# Mutating an antibody Fv against Dtur_1444

The target is the putative regulatory protein Dtur_1444 from Dictyoglomus turgidum.

Target sequence: MKLINIGFGNMVVSSRIVAIISPDSAPIKRFLSDAKTRNELIDATYGRKTRAVLVLDSGHIVLSALHPETIAARIEGGDKEEESS

Starting Fv, with VH and VL each numbered sequentially: VH: EVQLQESGPSLVKPSQTLSLTCSVTGDSVTSRTWSWIRKFPGNKLEYMGYIRRSGIIYYHPSLKSRISITRDTSKNQYYLQLNSVTTEDTATYYCARGLGYYWGQGTSVTVSS VL: DIVLTQSPATLSVTPGDSVSLSCRASQSDVEDLHWYQQKSHESPRLLIKYITESASGIPSRFSGSGSGTDFTLSINSVETEDFGMYFCQQQYGKIITFGGGTKLEIK

Folding the sequences together gives this model.
């Protein structure tokens, strides 16, 4: 189990992330609106521009101000450091 | 243990295509992001691009018109092609796991008539 | 483009000295920063990832710090094996750039 920082000290368990999506399309905006009405939207942007949409295996959606590529690199970087177990 | 080994020509003529191979052992070319990075004379490093485990590719904008990164899963290798080279492409070329978390030995390439 | 300026370009020290290497970003939008060491005739190796995290197998005398535009690699009590080049690398989304390097050499 590896925690990754998704901005402002907020942490997500990396193995619980199903998808990392850019928020730049109309289908994604509807998806986020639907999640918000179900109280399944967690805004971790601290008011900054949303750059990444994290889909968790629980069905919750987490918004981050970090770029998807940065989050993906943090996940992969952690995997490399676990070789000795 | 993961090992990365670059191979290819050490001398390429201007206007030709530079083709390099990275042979990966101890890990799968489809399990990680894999990068190409070069170091110019004078110790300047340039990040050239990568291929993700999914096959999605990124190229540095300054190279976008000339660069190609591909992989062969059956050989566990990935490749760099750089078209229309000039003497300014003379450098040591490294393959790397991730964004540079683990580097190959590097291969020196000179572009000269 | 995010430019990383490393200073000094060359740092001459005696083994046992403690030193700090600077990496300054042209913009405060750096999302991650890493430090690499390259000794003569060797490939670069990762020292510090994500500003402060030591990579596996890196001696504790190496530490990283910083935020915003100012980042520092510290080496407490330099050993003879530490001489070589040091590079910082930043990430901001897809943008990945390296600093120009600091050469650590024996005085």
């Amino acid at each position: 189990m590896k925690l990754i920082n998704i901005g402002f000290g907020n942490m997500v368990v990396s193995s619980r992330i199903v998808a990392i999506i850019s928020p730049d399309s109309a289908p994604i905006k509807r998806f986020l609106s639907d999640a918000k009405t179900r109280n399944e939207l967690i805004d971790a942007t601290y008011g900054r521009k949303t750059r990444a949409v994290l889909v968790l295996d629980s069905g919750h959606i987490v918004l981050s101000a970090l770029h998807p590529e940065t989050i993906a690199a943090r996940i992969e970087g952690g995997d490399k450091e676990e070789e000795s177990s | 243990e993961v090992q990365l080994q670059e191979s290819g020509p050490s001398l390429v003529k201007p206007s030709q295509t530079l083709s390099l191979t990275c042979s990966v052992t101890g890990d799968s070319v489809t399990s990680r992001t894999w990068s190409w990075i070069r170091k110019f004379p004078g110790n300047k490093l340039e990040y050239m691009g990568y291929i993700r485990r999914s096959g999605i590719i990124y190229y540095h904008p300054s190279l976008k018109s000339r660069i190609s990164i591909t992989r062969d899963t059956s050989k566990n290798q990935y490749y760099l092609q750089l078209n229309s080279v000039t003497t300014e492409d003379t450098a040591t070329y490294y393959c790397a796991r991730g964004l540079g978390y683990y580097w190959g030995q590097g291969t020196s390439v000179t572009v000269s008539s | 483009d995010i430019v990383l300026t490393q200073s000094p370009a060359t740092l001459s020290v005696t083994p046992g000295d403690s030193v700090s290497l600077s990496c300054r970003a042209s913009q405060s939008d750096v999302e991650d920063l890493h430090w690499y060491q390259q000794k003569s005739h060797e490939s670069p190796r990762l020292l510090i990832k994500y500003i402060t995290e030591s990579a596996s197998g890196i001696p504790s005398r190496f530490s990283g710090s910083g935020s915003g535009t100012d980042f520092t690699l510290s080496i407490n009590s330099v050993e003879t094996e530490d001489f070589g080049m040091y590079f910082c690398q930043q990430q901001y989304g897809k943008i990945i750039t390296f600093g120009g390097g600091t050469k650590l050499e024996i005085k």

All structures and binding changes here are computed predictions, not measurements.

## The second CDR loops and their neighbours

The first candidate combines VH R52E, VH R97D and VL Y50N. In the starting design, VH Arg52 grazes target Glu69, VH Arg97 has no consistent contact, and VL Tyr50 lies against target Arg74. Predicted binding is much weaker, and the starting design remains the incumbent. The candidate cannot be placed reliably on the target. Turning two arginines into acids may repel this glutamate-rich surface, though the lost tyrosine could also matter.

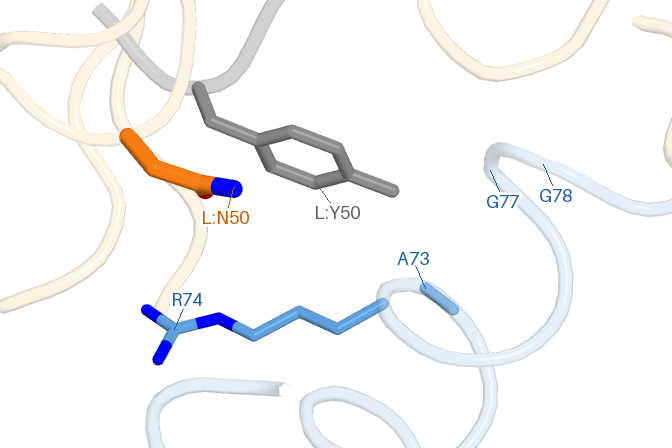
VL Y50N near target Ala73, Arg74 and Gly77, with the old side chain gray, the new one orange and target residues blue. These views use one predicted model apiece and draw its polar contacts as dashes; the text counts only contacts that most of the models share.

Next come VH V29D and VH R52W, replacing a valine with no lasting target contact and the arginine that grazes target Glu69. This candidate is predicted to bind better and becomes the incumbent. VH Trp52 rests against target Ala72 and Ala73, VH Asp29 finds no partner, and VL Lys94 loses its salt bridge to target Glu69. A broad ring plausibly suits the small alanines, but neither mutation is tested alone.

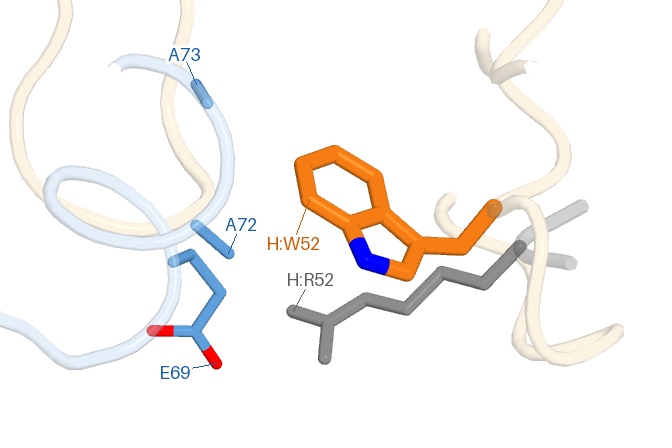
VH R52W beside target Glu69, Ala72 and Ala73.

## CDR-L3 and the flanks of CDR-H3

VH Y102S is paired with VL G93E. The tyrosine brushes target Glu82 and Ser84, while the glycine's backbone hydrogen-bonds to target Thr70. The pair is predicted to be very harmful and is dropped. No dependable complex emerges, but a glutamate here might crowd the backbone bond or repel nearby target Glu69.

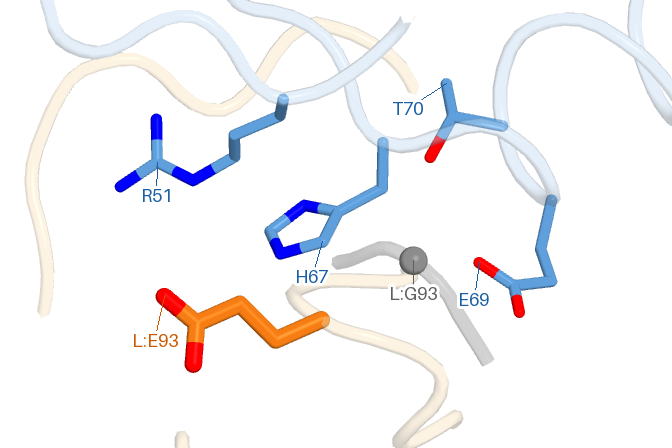
VL G93E overlaid on the incumbent's pose, near target His67, Glu69 and Thr70.

The same positions now take VH Y102F and VL G93I, again involving the light touch on target Glu82 and Ser84 and the bond to target Thr70. Predicted binding is sharply reduced, and the binding geometry is uncertain. Phenylalanine keeps the aromatic ring, so suspicion leans toward VL position 93, which may need glycine's small size or backbone freedom. A role for the tyrosine hydroxyl is not excluded.

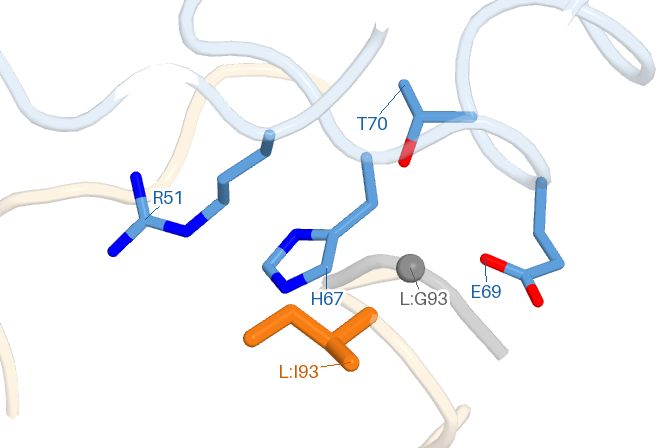
VL G93I superimposed on the incumbent's pose, with target Arg51, His67, Glu69 and Thr70.

Another candidate carries VH R97N, VL Y50V and VL K94Y. In the incumbent, VH Arg97 forms a salt bridge with target Glu82, VL Tyr50 leans on target Arg74, and VL Lys94 lies along target Glu69. It is predicted to bind far worse and is set aside. Its placement is unresolved, but removing two positive charges beside target glutamates is a plausible cost.

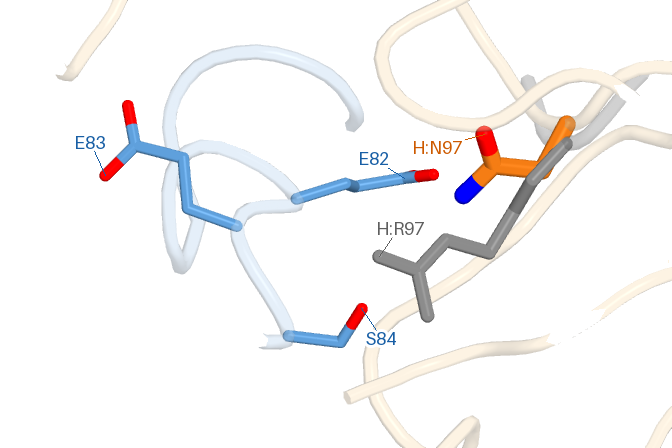
VH R97N laid over the incumbent's pose, near target Glu82, Glu83 and Ser84.

## Along the target helix

VH T33R, VH Y101I and VL Y50V go in together. VH Thr33 hydrogen-bonds to target Glu76 through both backbone and side chain, VH Tyr101 covers target Gly77, and VL Tyr50 meets target Arg74. Predicted binding is essentially unchanged, so the incumbent stays.

In a shifted pose, VH Arg33 keeps the backbone bond and forms a salt bridge with target Glu76, which VH Ile101 also touches. VL Val50 still reaches target Arg74. New polar contacts appear elsewhere, including a salt bridge from VH Arg32 to target Asp79, while VH Trp52 leaves target Ala73. Gains and losses may cancel. Since Y50V is tolerated here, its partners in the previous candidate look the likelier culprits.

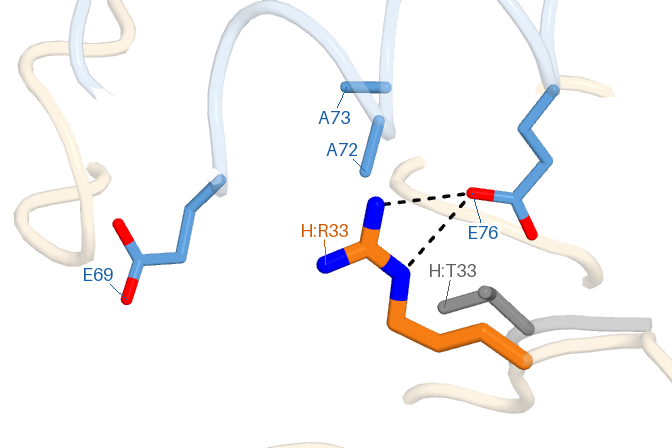
VH T33R with target Glu69, Ala72, Ala73 and Glu76.

VL K49R and VL K94E alter two lysines: framework Lys49, which pairs with target Glu81, and Lys94, which touches target Glu69. The result is much weaker predicted binding, with no trustworthy pose. K49R preserves charge whereas K94E puts an acid beside an acid, making repulsion the simpler explanation, although the two are not separated.

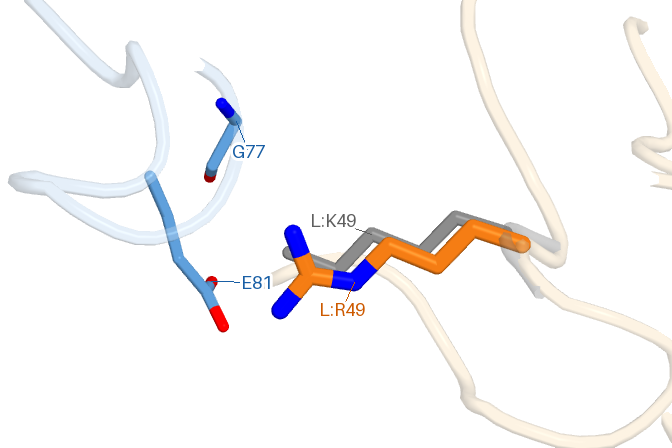
VL K49R mapped onto the incumbent's pose, beside target Gly77 and Glu81.

## Around target His67 and Thr70

VH R97H accompanies VL G93Y, changing the arginine that bridges to target Glu82 and the glycine bonded to target Thr70. Together they are predicted to be strongly harmful, and the Fv finds no settled position. Mostly neutral histidine is probably a poor substitute in a salt bridge, and tyrosine, like glutamate and isoleucine, may not fit where glycine sits.

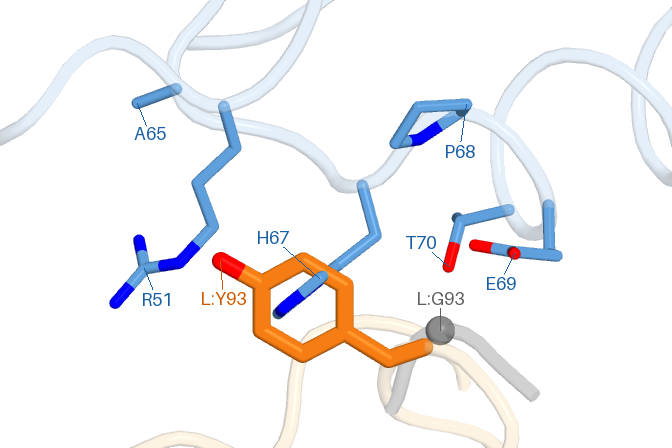
VL G93Y overlaid on the incumbent's pose, among target Arg51, His67, Pro68, Glu69 and Thr70.

The next mutations are VL E31K, S56G and Y92I. VL Glu31 nestles against target Leu66, His67 and Thr70, hydrogen-bonds to the latter two, and bonds to target Arg74 through its backbone. VL Ser56 touches target Glu83, while VL Tyr92 hydrogen-bonds to target Arg51 and rests on target His67. Predicted binding is greatly reduced. The new contacts cannot be read reliably, but lysine cannot accept glutamate's side-chain hydrogen bonds and isoleucine has no hydroxyl, so this polar network probably unravels.

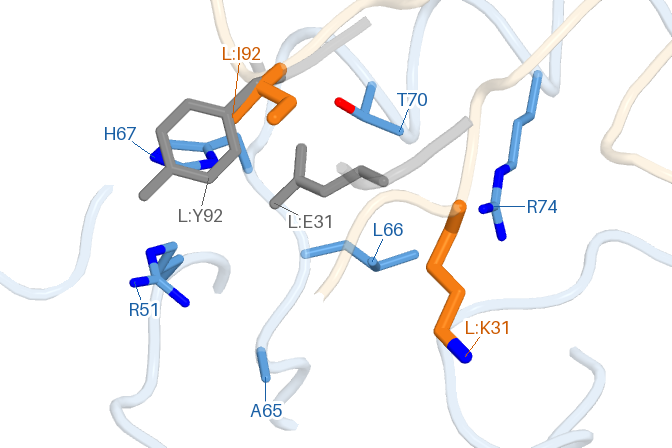
VL E31K and Y92I on the incumbent's pose, with target Arg51, Leu66, His67, Thr70 and Arg74.

VL Y92F and VL K94R replace the tyrosine that contacts target Arg51 and His67 and the lysine beside target Glu69. Although ring and charge both survive, the candidate is predicted to bind much worse and has no well-defined pose. The hydroxyl's bond to target Arg51 may be important, or arginine's bulkier tip may fit poorly at VL position 94.

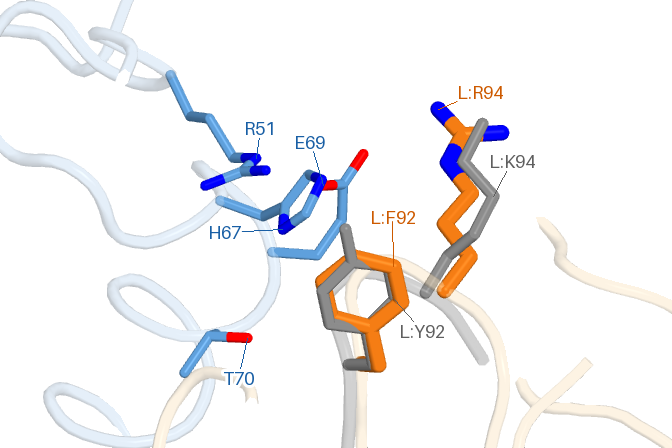
VL Y92F and K94R superimposed on the incumbent's pose, near target Arg51, His67 and Glu69.

VH R53M and VH Y102D are tried with VL Q91Y. VH Arg53 just reaches target Asp79, VH Tyr102 skims target Glu82 and Ser84, and VL Gln91 sits against target Thr70. Predicted binding is far weaker, leaving no credible complex to inspect. Both VH mutations make the binder more negative near target acids, which may be unfavourable, and a rigid ring could also crowd target Thr70.

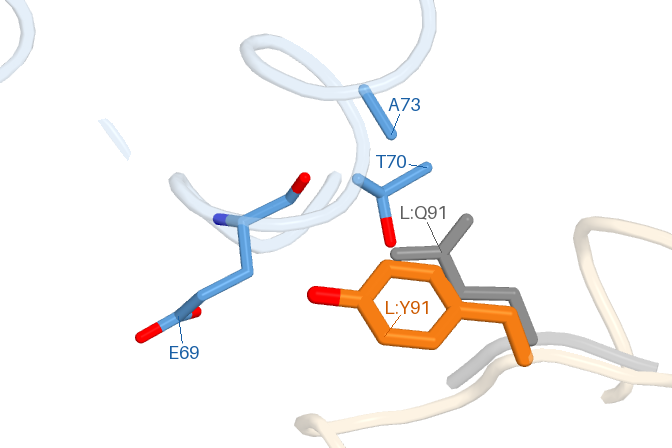
VL Q91Y laid over the incumbent's pose, beside target Glu69, Thr70 and Ala73.

With VL Y92L and VL K94A, the side chains facing target Arg51, His67 and Glu69 change again. This combination is predicted to be very harmful, and its orientation on the target is unclear. As with isoleucine and phenylalanine at VL position 92, the missing hydroxyl could be responsible, but so could the loss of the lysine.

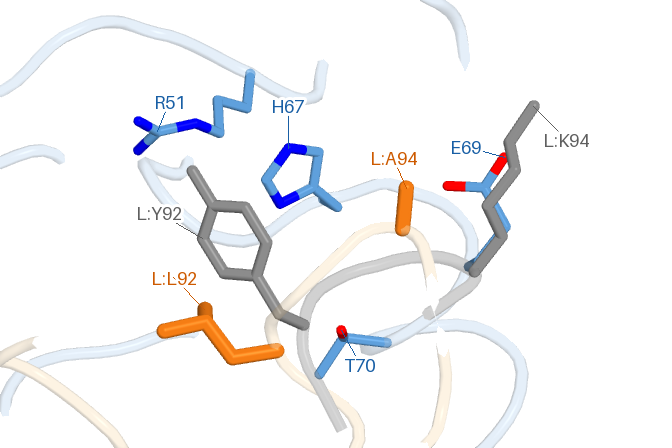
VL Y92L and K94A on the incumbent's pose, with target Arg51, His67, Glu69 and Thr70.

A further candidate joins VH Y102N to VL E31M and VL D32A. VH Tyr102 lightly contacts target Glu82 and Ser84, VL Glu31 holds the network around target His67 and Thr70, and VL Asp32 forms a salt bridge with target Arg74. It is predicted to bind far worse, so the incumbent still carries only VH V29D and R52W. No reliable arrangement is found, plausibly because nonpolar side chains cannot replace the bonds made by the two CDR-L1 acids.

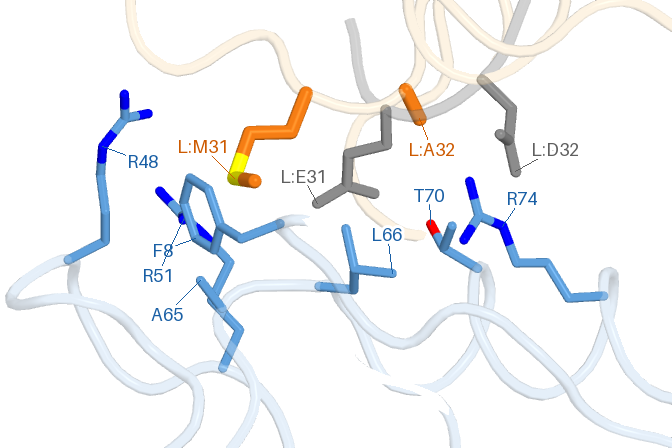
VL E31M and D32A near target Arg51, Leu66, Thr70 and Arg74.

## From target Ala73 to the C-terminal tail

VH G98A is combined with VL Q91R. The glycine makes glancing contact with target Glu76, and the glutamine lies on target Thr70. Predicted binding is greatly improved, and both mutations enter the incumbent.

VL Arg91 spans target Thr70 and Ala73, while VH Ala98 grazes target Glu76 and Glu81. VH Arg32 gains a salt bridge to target Glu81, VL Lys49 switches from that residue to target Glu82, and VH Tyr101 lifts off target Gly77. A long, flexible, positive side chain may suit this acidic helix better than glutamine or tyrosine, and alanine may steady CDR-H3. Either could account for the gain.

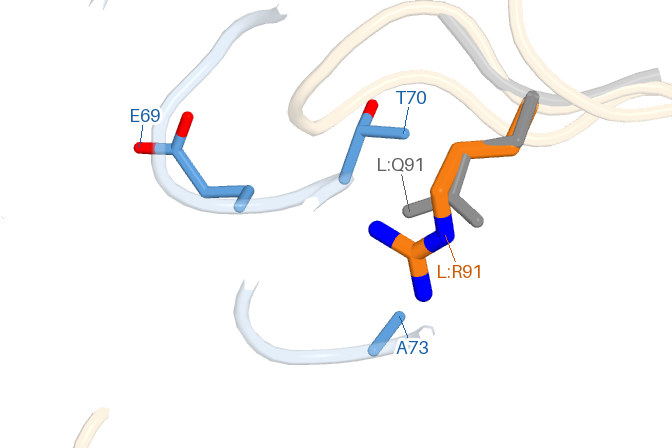
VL Q91R alongside target Glu69, Thr70 and Ala73.

VH S31K and VH W52I replace a serine that brushes target Glu76 and the tryptophan over target Ala72 and Ala73. The pair is predicted to be roughly harmless, with no gain, and is not kept. Neither new residue holds a target contact, VH Arg32 slips off target Glu76, and VL Lys49 loses its bridge to target Glu82. The contacts do not explain why this costs so little, but the tryptophan appears dispensable in this setting.

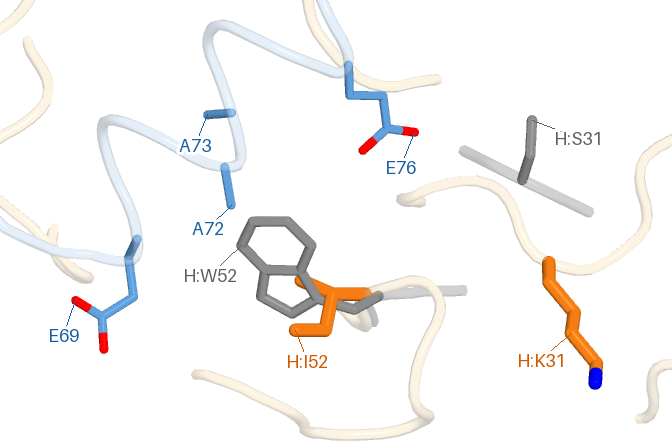
VH W52I and S31K with target Glu69, Ala72, Ala73 and Glu76.

VH S31D, VH L99F and VL S56R follow. VH Ser31 and Leu99 only skim target Glu76 and Glu81, respectively, and VL Ser56 now rests against target Glu82. Predicted binding is stronger, making this candidate the incumbent.

VH Asp31 forms a salt bridge with target Lys80, VH Phe99 settles against target Ala73, and VL Arg56 meets target Ser85. VH Ala98 also closes on target Glu81, and VH Tyr101 regains target Gly77. The new charge pair, aromatic cover for an alanine and a positive charge near the acidic tail may all contribute.

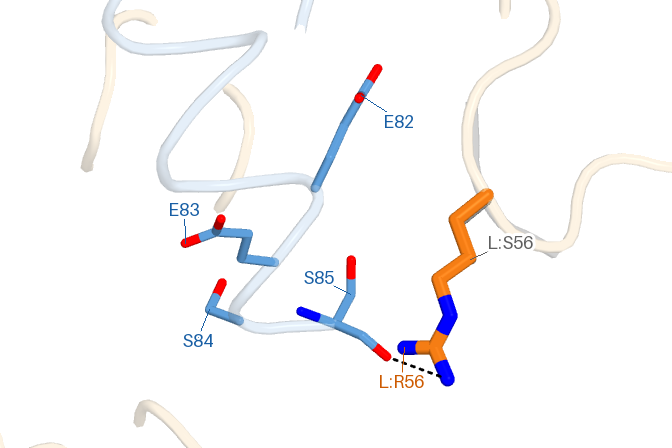
VL S56R beside target Glu82, Glu83, Ser84 and Ser85.

## The whole interface

The best design carries VH V29D, S31D, R52W, G98A and L99F with VL S56R and Q91R. It is predicted to bind far better than the starting Fv, through a confidently modelled interface.

Final sequence: VH: EVQLQESGPSLVKPSQTLSLTCSVTGDSDTDRTWSWIRKFPGNKLEYMGYIWRSGIIYYHPSLKSRISITRDTSKNQYYLQLNSVTTEDTATYYCARAFGYYWGQGTSVTVSS VL: DIVLTQSPATLSVTPGDSVSLSCRASQSDVEDLHWYQQKSHESPRLLIKYITESARGIPSRFSGSGSGTDFTLSINSVETEDFGMYFCQQRYGKIITFGGGTKLEIK

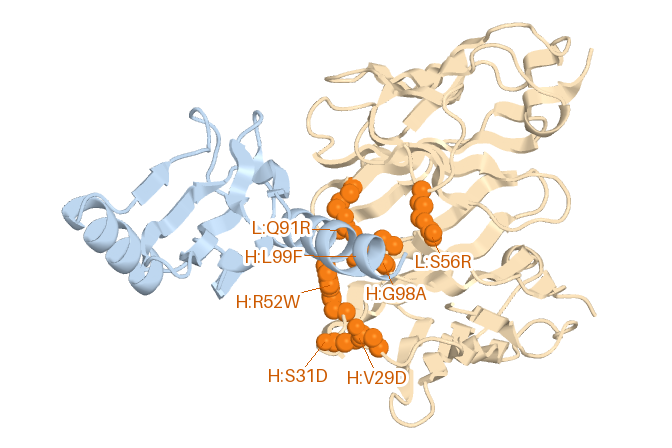
The final complex, with the target pale blue, the binder pale orange and side chains that differ from the start as orange spheres.

Because every candidate changes several residues, preferences at single positions are inferences. On VL, the predictions favor keeping a polar core: Glu31 for target His67 and Thr70, Asp32 for target Arg74, Tyr92 with its hydroxyl for target Arg51, Gly93 for the backbone bond to target Thr70, and Lys94 beside target Glu69.

Along the helix, they favor covering target Ala73 with long or aromatic side chains, here VL Arg91 and VH Phe99, with small VH Ala98 and hydrogen-bonding VH Thr33 at target Glu76. VH positions 33, 52 and 101 and VL position 50 appear to allow some variation. Toward the tail, they favor positive partners for target Glu81 and Glu82, supplied by VH Arg32, VH Arg97 and VL Lys49, and an acid at VH position 31 for target Lys80.

The predictions argue against adding acids opposite the target's glutamates, removing the CDR-L1 acids, replacing VH Arg97 or Tyr102, and disturbing VL positions 92 to 94, where even a conservative pair of mutations greatly weakens predicted binding.